The target is 2-C-methyl-D-erythritol 4-phosphate cytidylyltransferase from an unclassified Paraburkholderia.

Target sequence: MTRRLFALIPCAGTGSRSGSALPKQYRTLAGRALLHYTLAAFDALSEFAQTLVVISPDDPHFDARRFSGLRFAVSRCGGASRQASVLTGLMQLVEFGATDADWVLVHDAAR

Starting nanobody, numbered sequentially along the chain: DVQLQASGGGSVQAGGSLRLSCVASQNIFEDGITGWYRQVPGSQRERVALISQGNTNYAGSVEGRFTISRDNAKNSIYLQMNNLKPEDSAVYYCRARSSSDYWGQGTQVTVSS

Here is the predicted structure of the unmutated complex.
Amino acid sequence: MTRRLFALIPCAGTGSRSGSALPKQYRTLAGRALLHYTLAAFDALSEFAQTLVVISPDDPHFDARRFSGLRFAVSRCGGASRQASVLTGLMQLVEFGATDADWVLVHDAAR
Amino acid sequence: DVQLQASGGGSVQAGGSLRLSCVASQNIFEDGITGWYRQVPGSQRERVALISQGNTNYAGSVEGRFTISRDNAKNSIYLQMNNLKPEDSAVYYCRARSSSDYWGQGTQVTVSS
Repeated sequence: MTRRLFALIPCAGTGSRSGSALPKQYRTLAGRALLHYTLAAFDALSEFAQTLVVISPDDPHFDARRFSGLRFAVSRCGGASRQASVLTGLMQLVEFGATDADWVLVHDAAR
Repeated sequence: DVQLQASGGGSVQAGGSLRLSCVASQNIFEDGITGWYRQVPGSQRERVALISQGNTNYAGSVEGRFTISRDNAKNSIYLQMNNLKPEDSAVYYCRARSSSDYWGQGTQVTVSS
């Protein structure tokens, strides 16, 4: 079995009114959202089979068109905590073929 | 309440083509897990084709023969199936999963040799 890499980017904790007007992953640097740079880094790495962004069910800021040309999926399965969002995201990566033998890199959207 | 209606199945000879359609009662195909699965009696449902931002994902057995597409204006996804083989015979289900998990009722595809 070939070992594969998956990226999981939990973005739900800041979409539930954490006290910031604009969640930091959507703040811009050099004309692009911080999330763009994270997605671009994973997109550049061919060994990543799938990148998954997890946002809150009611996130009003996410717009996939801001990230056109990049390979990723987004899911509104985020929970009340980062840990909950990571758990639900891991379960969804199984649908893209992730197994116990694969590596999942959990990476914050704004670091 | 979101409902998915799958259609376009039927009987066809090997080498033929079919086009499946799945219409949602709401616009739900833009994110999450979106695509097609199939099931042969006695087996688990298996992934056929998924569509996401900038990427499509096909099971190896159908790659090059099947094409998934999406029409957001019609709240629809499609599966173009070319060069069909008897082993493609199954019930085909569309799925949309993000915050909730929705499945269509299925449409039968039967390929005769």

All structures and binding effects here are computed, so experiments might tell a different story.

The binder's Asp101, in CDR3, has no lasting contact with the target. Does D101T improve binding, or is it a liability?

Result: Neither; it is predicted to be neutral, and the starting design remains the incumbent. Thr101 also stays clear of the target, which probably explains the indifference, although the binder's Asn55 now rests against target Arg71.

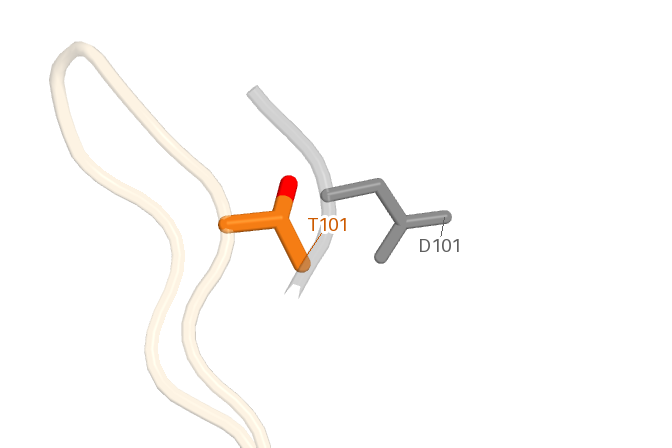
D101T, with the old side chain gray and the new one orange; target residues, blue in other close-ups, are too distant to draw. In every panel, a dashed line is a polar contact in that particular model; the text follows the consensus of the predictions, so the two can differ.

The binder's Arg97 forms a salt bridge with target Glu95, its Asn55 grazes target Gln50, and its Glu30 and Asp101 have no steady partners. Is the E30D, N55D, R97W, D101A variant a tighter or a looser binder than the incumbent?

Result: Far looser, by prediction, and it is set aside. It cannot be placed reliably on the target. Losing the salt bridge may contribute, but any of the four replacements could be responsible.

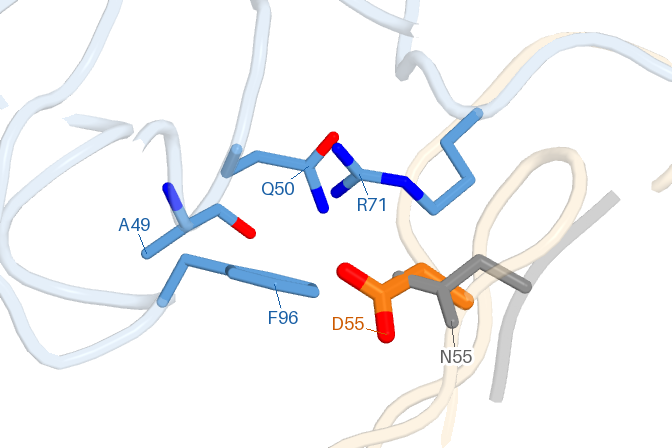
N55D beside target Ala49, Gln50, Arg71 and Phe96.

On the binder, Leu50 lies against target Phe96, Gln53 holds target Phe72 through packing and a backbone hydrogen bond, Arg95 pairs with target Glu95, and Ser99 brushes target Pro57 and Arg76. Might L50V, Q53I, R95N and S99Y together weaken binding?

Result: Yes, poorer binding is expected, and the incumbent stays. The bound arrangement is uncertain, but asparagine cannot supply arginine's charge, and valine may fall short of the target's aromatic ring.

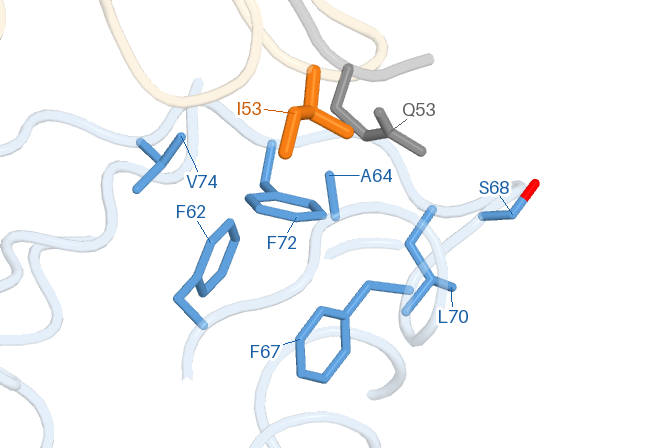
Q53I among target residues including Phe62, Ala64, Leu70 and Phe72.

The binder's Ser52, in CDR2, sits against Ala73 on a target strand. Frankly, is S52I bad news for binding?

Result: Yes, predicted binding suffers badly, and serine stays. No convincing complex emerges. A bulky, branched side chain probably cannot fit so near the strand, and it also lacks serine's hydrogen-bonding hydroxyl.

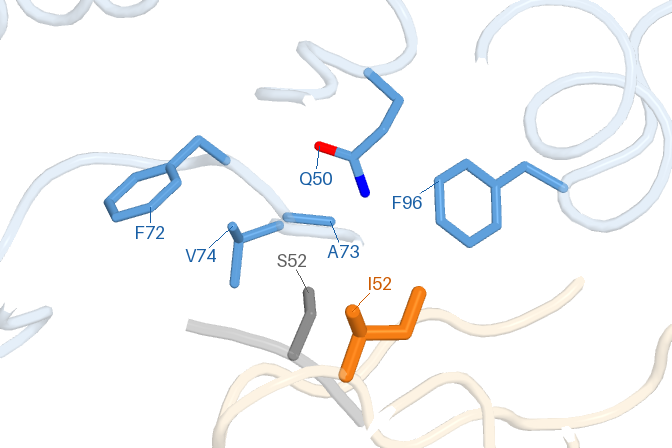
S52I with target Gln50, Phe72, Ala73, Val74 and Phe96.

In CDR1, the binder's Asp31 leans on target Val74 and forms a salt bridge with target Arg76. Is D31V tolerated without loss of affinity?

Result: Yes, and predicted affinity even improves, making this variant the incumbent. Val31 gives up the salt bridge and only skims target Val74, so the contacts do not explain the gain.

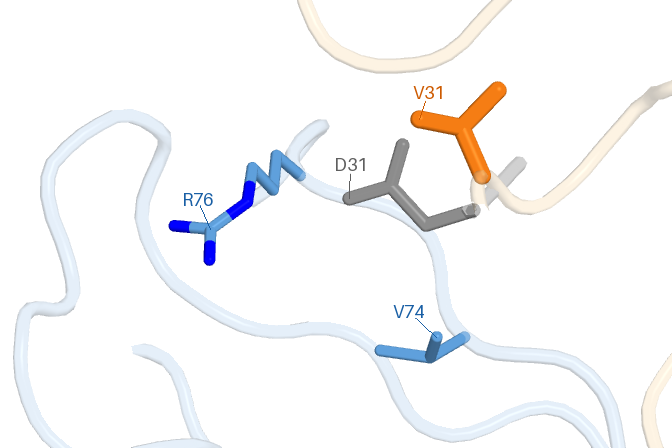
D31V next to target Val74 and Arg76.

The binder's Ile28, also in CDR1, makes no regular contact with the target. Does I28V help binding or hinder it?

Result: Neither; computed binding is about the same, and the replacement is not kept. Val28 finds no partner either, so the missing methyl group probably matters little.

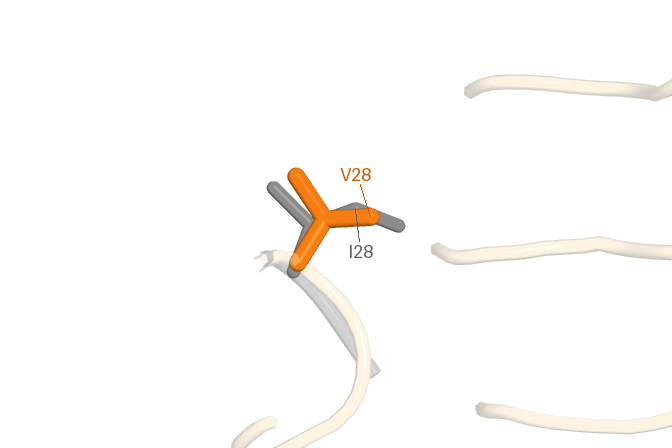
I28V, with no target residue near enough to show.

The binder's Leu50 and Gln53 meet target Phe96 and Phe72, respectively. Relative to the incumbent, does the L50R, Q53Y variant bind more tightly or more loosely?

Result: Much more loosely, the prediction says, and it is dropped with its docking unresolved. Putting a charge where leucine covers an aromatic ring is a plausible cause, though this trial does not separate the replacements.

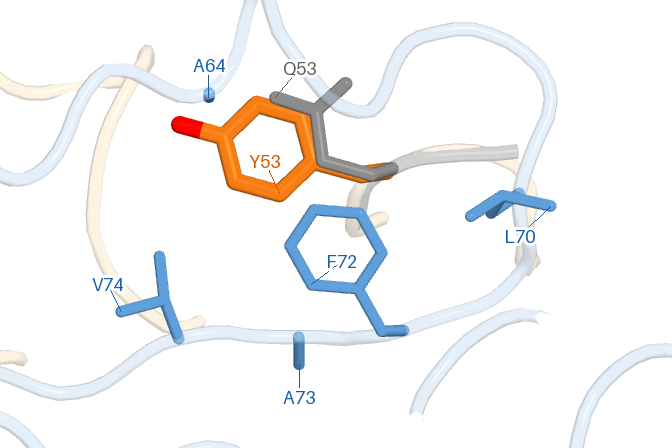
Q53Y near target Ala64, Leu70, Phe72, Ala73 and Val74.

The binder's Ile33 nestles against Gln92, Glu95 and Phe96 on a target helix. Might the I33S variant be expected to bind more poorly?

Result: Yes, far poorer binding is expected, so isoleucine remains. The variant has no dependable bound position. Small, polar serine probably leaves a gap where isoleucine provides nonpolar bulk.

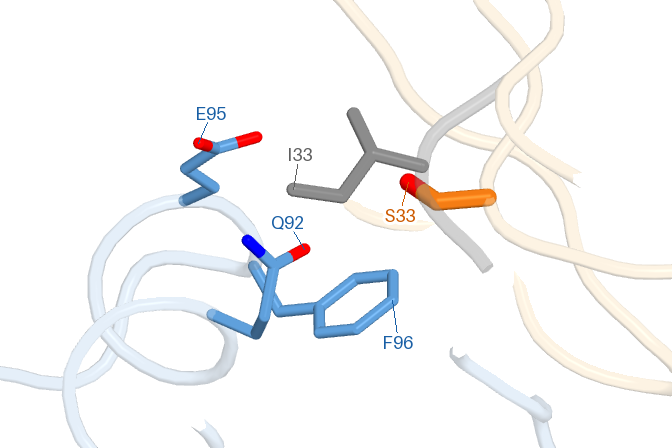
I33S facing target Gln92, Glu95 and Phe96.

The binder's Glu30 and Val31 lightly touch target Val74, its Gln53 engages target Phe72, and its Asp101 has no settled contact. Do E30D, V31N, Q53E and D101T together spell trouble?

Result: Yes, modelled binding falls sharply, no trustworthy complex forms, and the incumbent holds. D101T alone is neutral in the starting design, so suspicion falls on the others, perhaps on the new charge beside target Phe72.

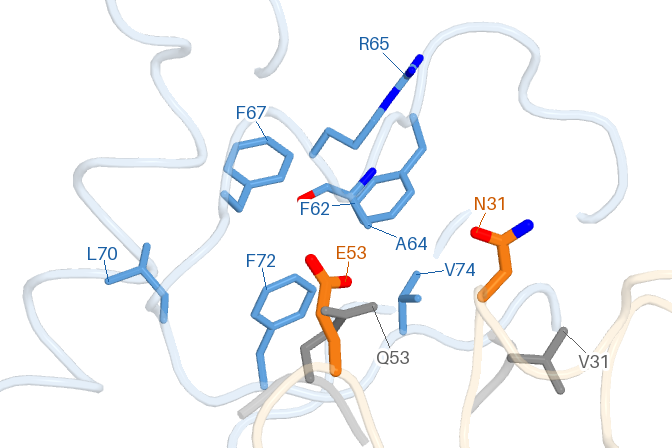
Q53E and V31N laid onto the earlier design's pose, near target residues including Phe62, Phe72 and Val74.

The binder's Gln53 packs against target Phe72 and bonds to its backbone, while the binder's Gly54 just reaches target Leu70 and Arg71. Are Q53Y and G54N tolerated together?

Result: Yes, with predicted affinity essentially unchanged, so the incumbent stays. Tyr53 touches target Ala64 and Phe72 and hydrogen-bonds to the Ala64 backbone, while Asn54 bonds to the target backbone at Leu70 and Phe72. The binder's Ser52 trades bonds with target Gln50 and Phe72 for one with Val74 and contact with Phe96. Binder Asn55 gains a bond to target Gln50, and binder Ile33 loses touch with target Glu95. Gains and losses may cancel.

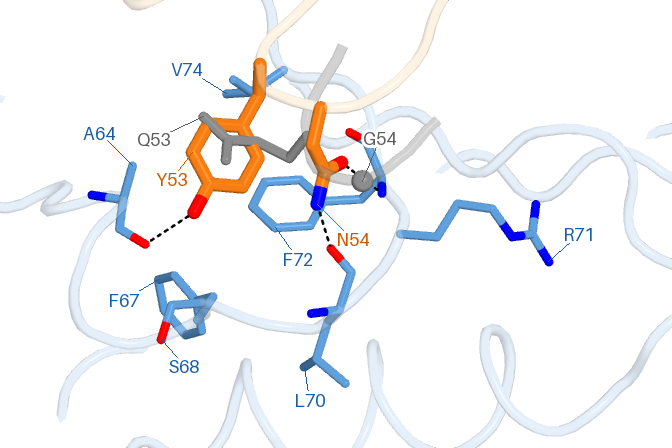
Q53Y and G54N with target residues including Ala64, Leu70, Arg71 and Phe72.

The binder's Gly32 shares a backbone hydrogen bond with target Val74, and its Ser98 lies against target Arg76, bonding to that residue's backbone. Do G32R and S98L improve binding, or are they a liability?

Result: They are a severe predicted liability and are discarded. The geometry is unclear, but both side chains are larger and may crowd the target, and the new arginine could repel target Arg76.

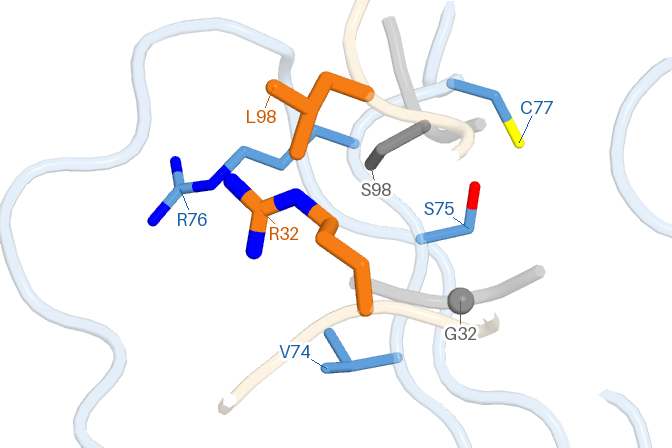
S98L and G32R superimposed on the earlier design's pose, beside target Val74, Ser75, Arg76 and Cys77.

The binder's Leu50 and Gln53 contact target Phe96 and Phe72, while its Asn55 and Ser98 bond to the target backbone at Ala49 and Arg76. Is the L50M, Q53Y, N55W, S98H variant tighter or looser than the incumbent?

Result: Far looser in the computation, and nothing is carried forward. With no credible complex to inspect, accumulated bulk is only a guess at the cause.

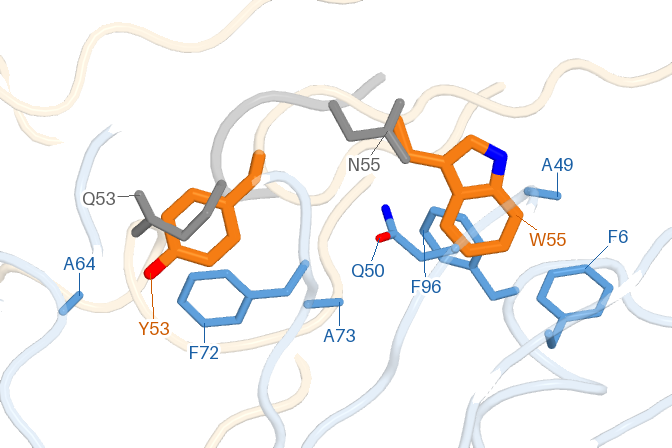
Q53Y and N55W amid target residues including Ala49, Gln50, Ala64, Phe72 and Phe96.

The binder's Val31 has only glancing contact with target Val74, as its Gly54 does with target Leu70 and Arg71. Might V31D with G54N bind more poorly?

Result: No; it is expected to bind better, and it becomes the incumbent. Asp31 recovers its packing on target Val74 and its salt bridge to Arg76. Asn54 settles along target Gly69, Leu70 and Arg71, bonding to the Leu70 backbone. The binder's Asn55 and Asn57 gain bonds to target Gln50, and Asn57 also bonds to the backbone of target Ala49. Because V31D restores the original residue, G54N alone accounts for the advance over the start, probably by giving the target loop's backbone an amide partner.

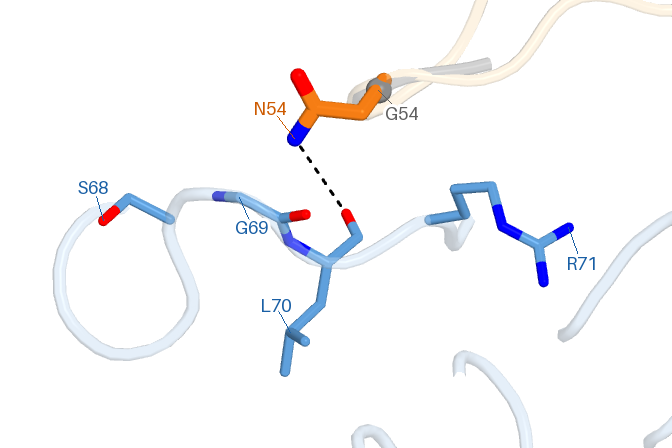
G54N alongside target Ser68, Gly69, Leu70 and Arg71.

In the binder's CDR2, Leu50 and Gln53 touch target Phe96 and Phe72, Asn54 follows the target loop around Leu70, and Asn55 contacts target Ala49, Gln50 and Arg71. In plain terms, are L50W, Q53W, N54H and N55H bad news?

Result: Yes, predicted binding suffers greatly, and the incumbent is retained. The variant finds no clear seat on the target, perhaps because four new rings overfill a close-fitting surface.

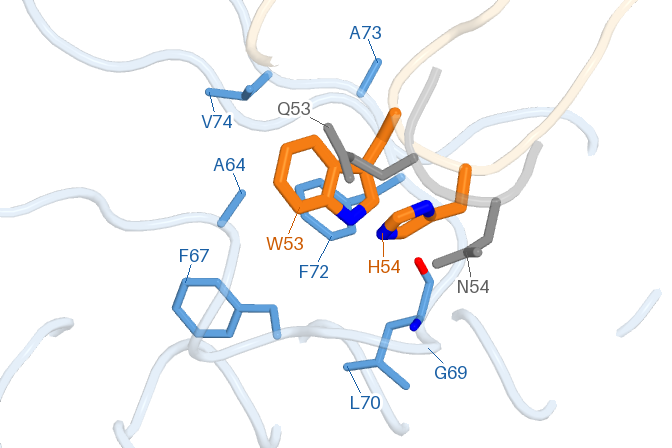
Q53W and N54H overlaid on the earlier design's pose, with target residues including Ala64, Gly69, Leu70 and Phe72.

The binder's Gly32 pairs backbones with target Val74. Its Asn55 and Asn57 both bond to target Ala49 and Gln50, and touch target Arg71 and Phe96, respectively. Its Arg97 now merely grazes target Gln92. Can G32S, N55A, N57I and R97F be made without losing affinity?

Result: Yes, and computed affinity even rises, so all four enter the incumbent. Ala55 packs against target Ala73 and Phe96, Ile57 against Phe96, and Phe97 against Gln92 and Glu95. Ser32 only brushes target Val74 and Ser75. The binder's Asp31 shifts from target Val74 to Phe62 and Arg76, adding a backbone bond with the latter. Binder Ile33 loses contact with target Glu95, and binder Ser52 its bond to target Gln50. Better nonpolar coverage of the helix may outweigh the lost hydrogen bonds, though no single replacement can be credited.

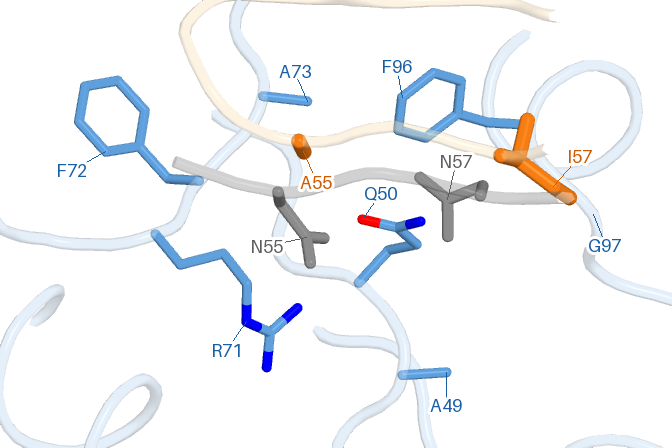
N55A and N57I by target residues including Gln50, Arg71, Ala73 and Phe96.

The binder's Gln53 now simply rests against target Phe72. Does Q53Y alone improve binding, or is it a liability?

Result: It is a predicted liability, and glutamine stays. Tyr53 keeps contact with target Phe72 and adds packing on Ala64 and a bond to its backbone. However, binder Asp31 parts from target Phe62, and binder Ser99 from target Pro57. The local gain may come at the expense of the other loops' fit.

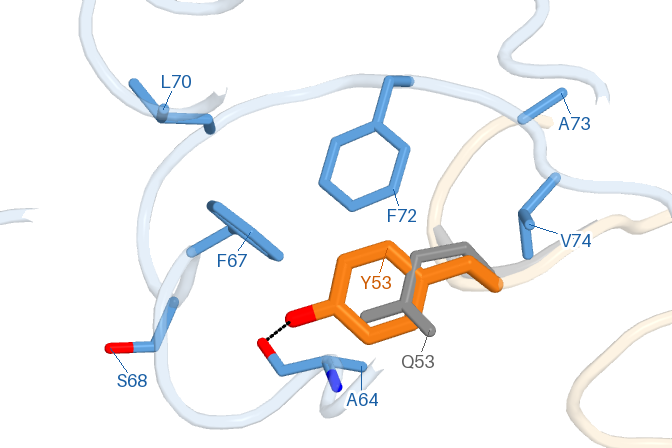
Q53Y surrounded by target residues including Ala64, Phe67, Leu70 and Phe72.

The binder's Ser32 skims target Val74 and Ser75, and its Arg95 forms a salt bridge with target Glu95. Is the S32I, R95N variant tighter or looser than the incumbent?

Result: Far looser, as modelled, and it is rejected without a reliable bound structure. Crowding at the strand and loss of the salt bridge are both plausible causes.

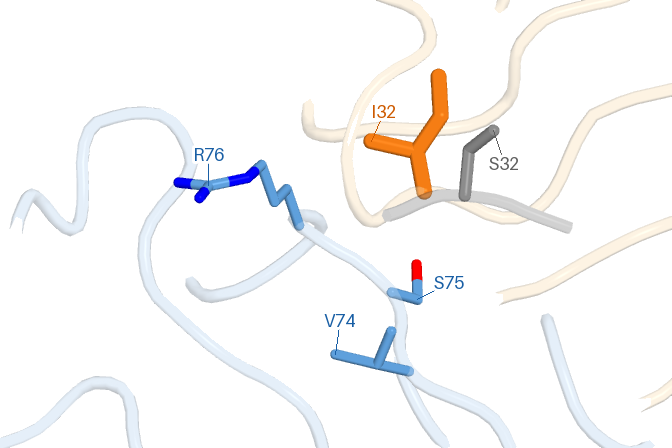
S32I close to target Val74, Ser75 and Arg76.

The best design overall carries G32S, G54N, N55A, N57I and R97F. It is predicted to bind far better than the start, with moderate confidence in its interface.

Final sequence: DVQLQASGGGSVQAGGSLRLSCVASQNIFEDSITGWYRQVPGSQRERVALISQNATIYAGSVEGRFTISRDNAKNSIYLQMNNLKPEDSAVYYCRAFSSSDYWGQGTQVTVSS

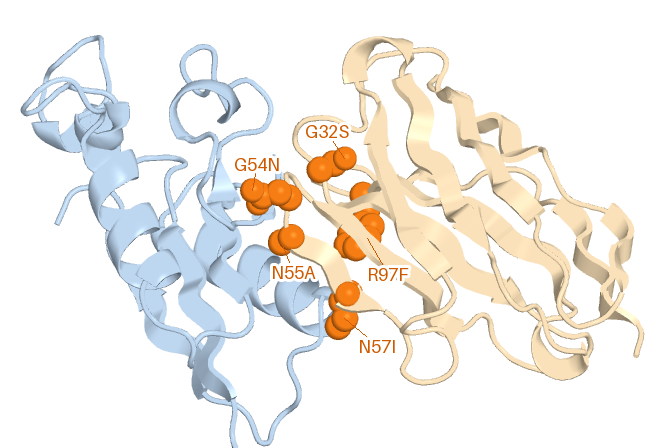
The final complex, with the target pale blue, the binder pale orange and side chains that differ from the start as orange spheres.

What, then, does this target want? The predictions favor nonpolar cover for its helix: binder Ile33, Leu50, Ala55 and Ile57 around target Phe96, and binder Phe97 against target Gln92 and Glu95. That glutamate also takes polar partners in the binder's Arg95 and Tyr37.

Along the target's strand and adjoining loop, they favor a small serine at binder position 52, glutamine over tyrosine at 53, and an asparagine at 54 that bonds to the target backbone. The binder's Asp31, Ser98 and Ser99 gather around target Arg76, although valine at position 31 suggests that this salt bridge is dispensable.

The predictions argue most directly against branched bulk at binder position 52 and a small polar residue at 33. Less certainly, since the replacements come in groups, they disfavor removing the binder's Arg95, placing large side chains at 32 or 98, and loading CDR2 with rings.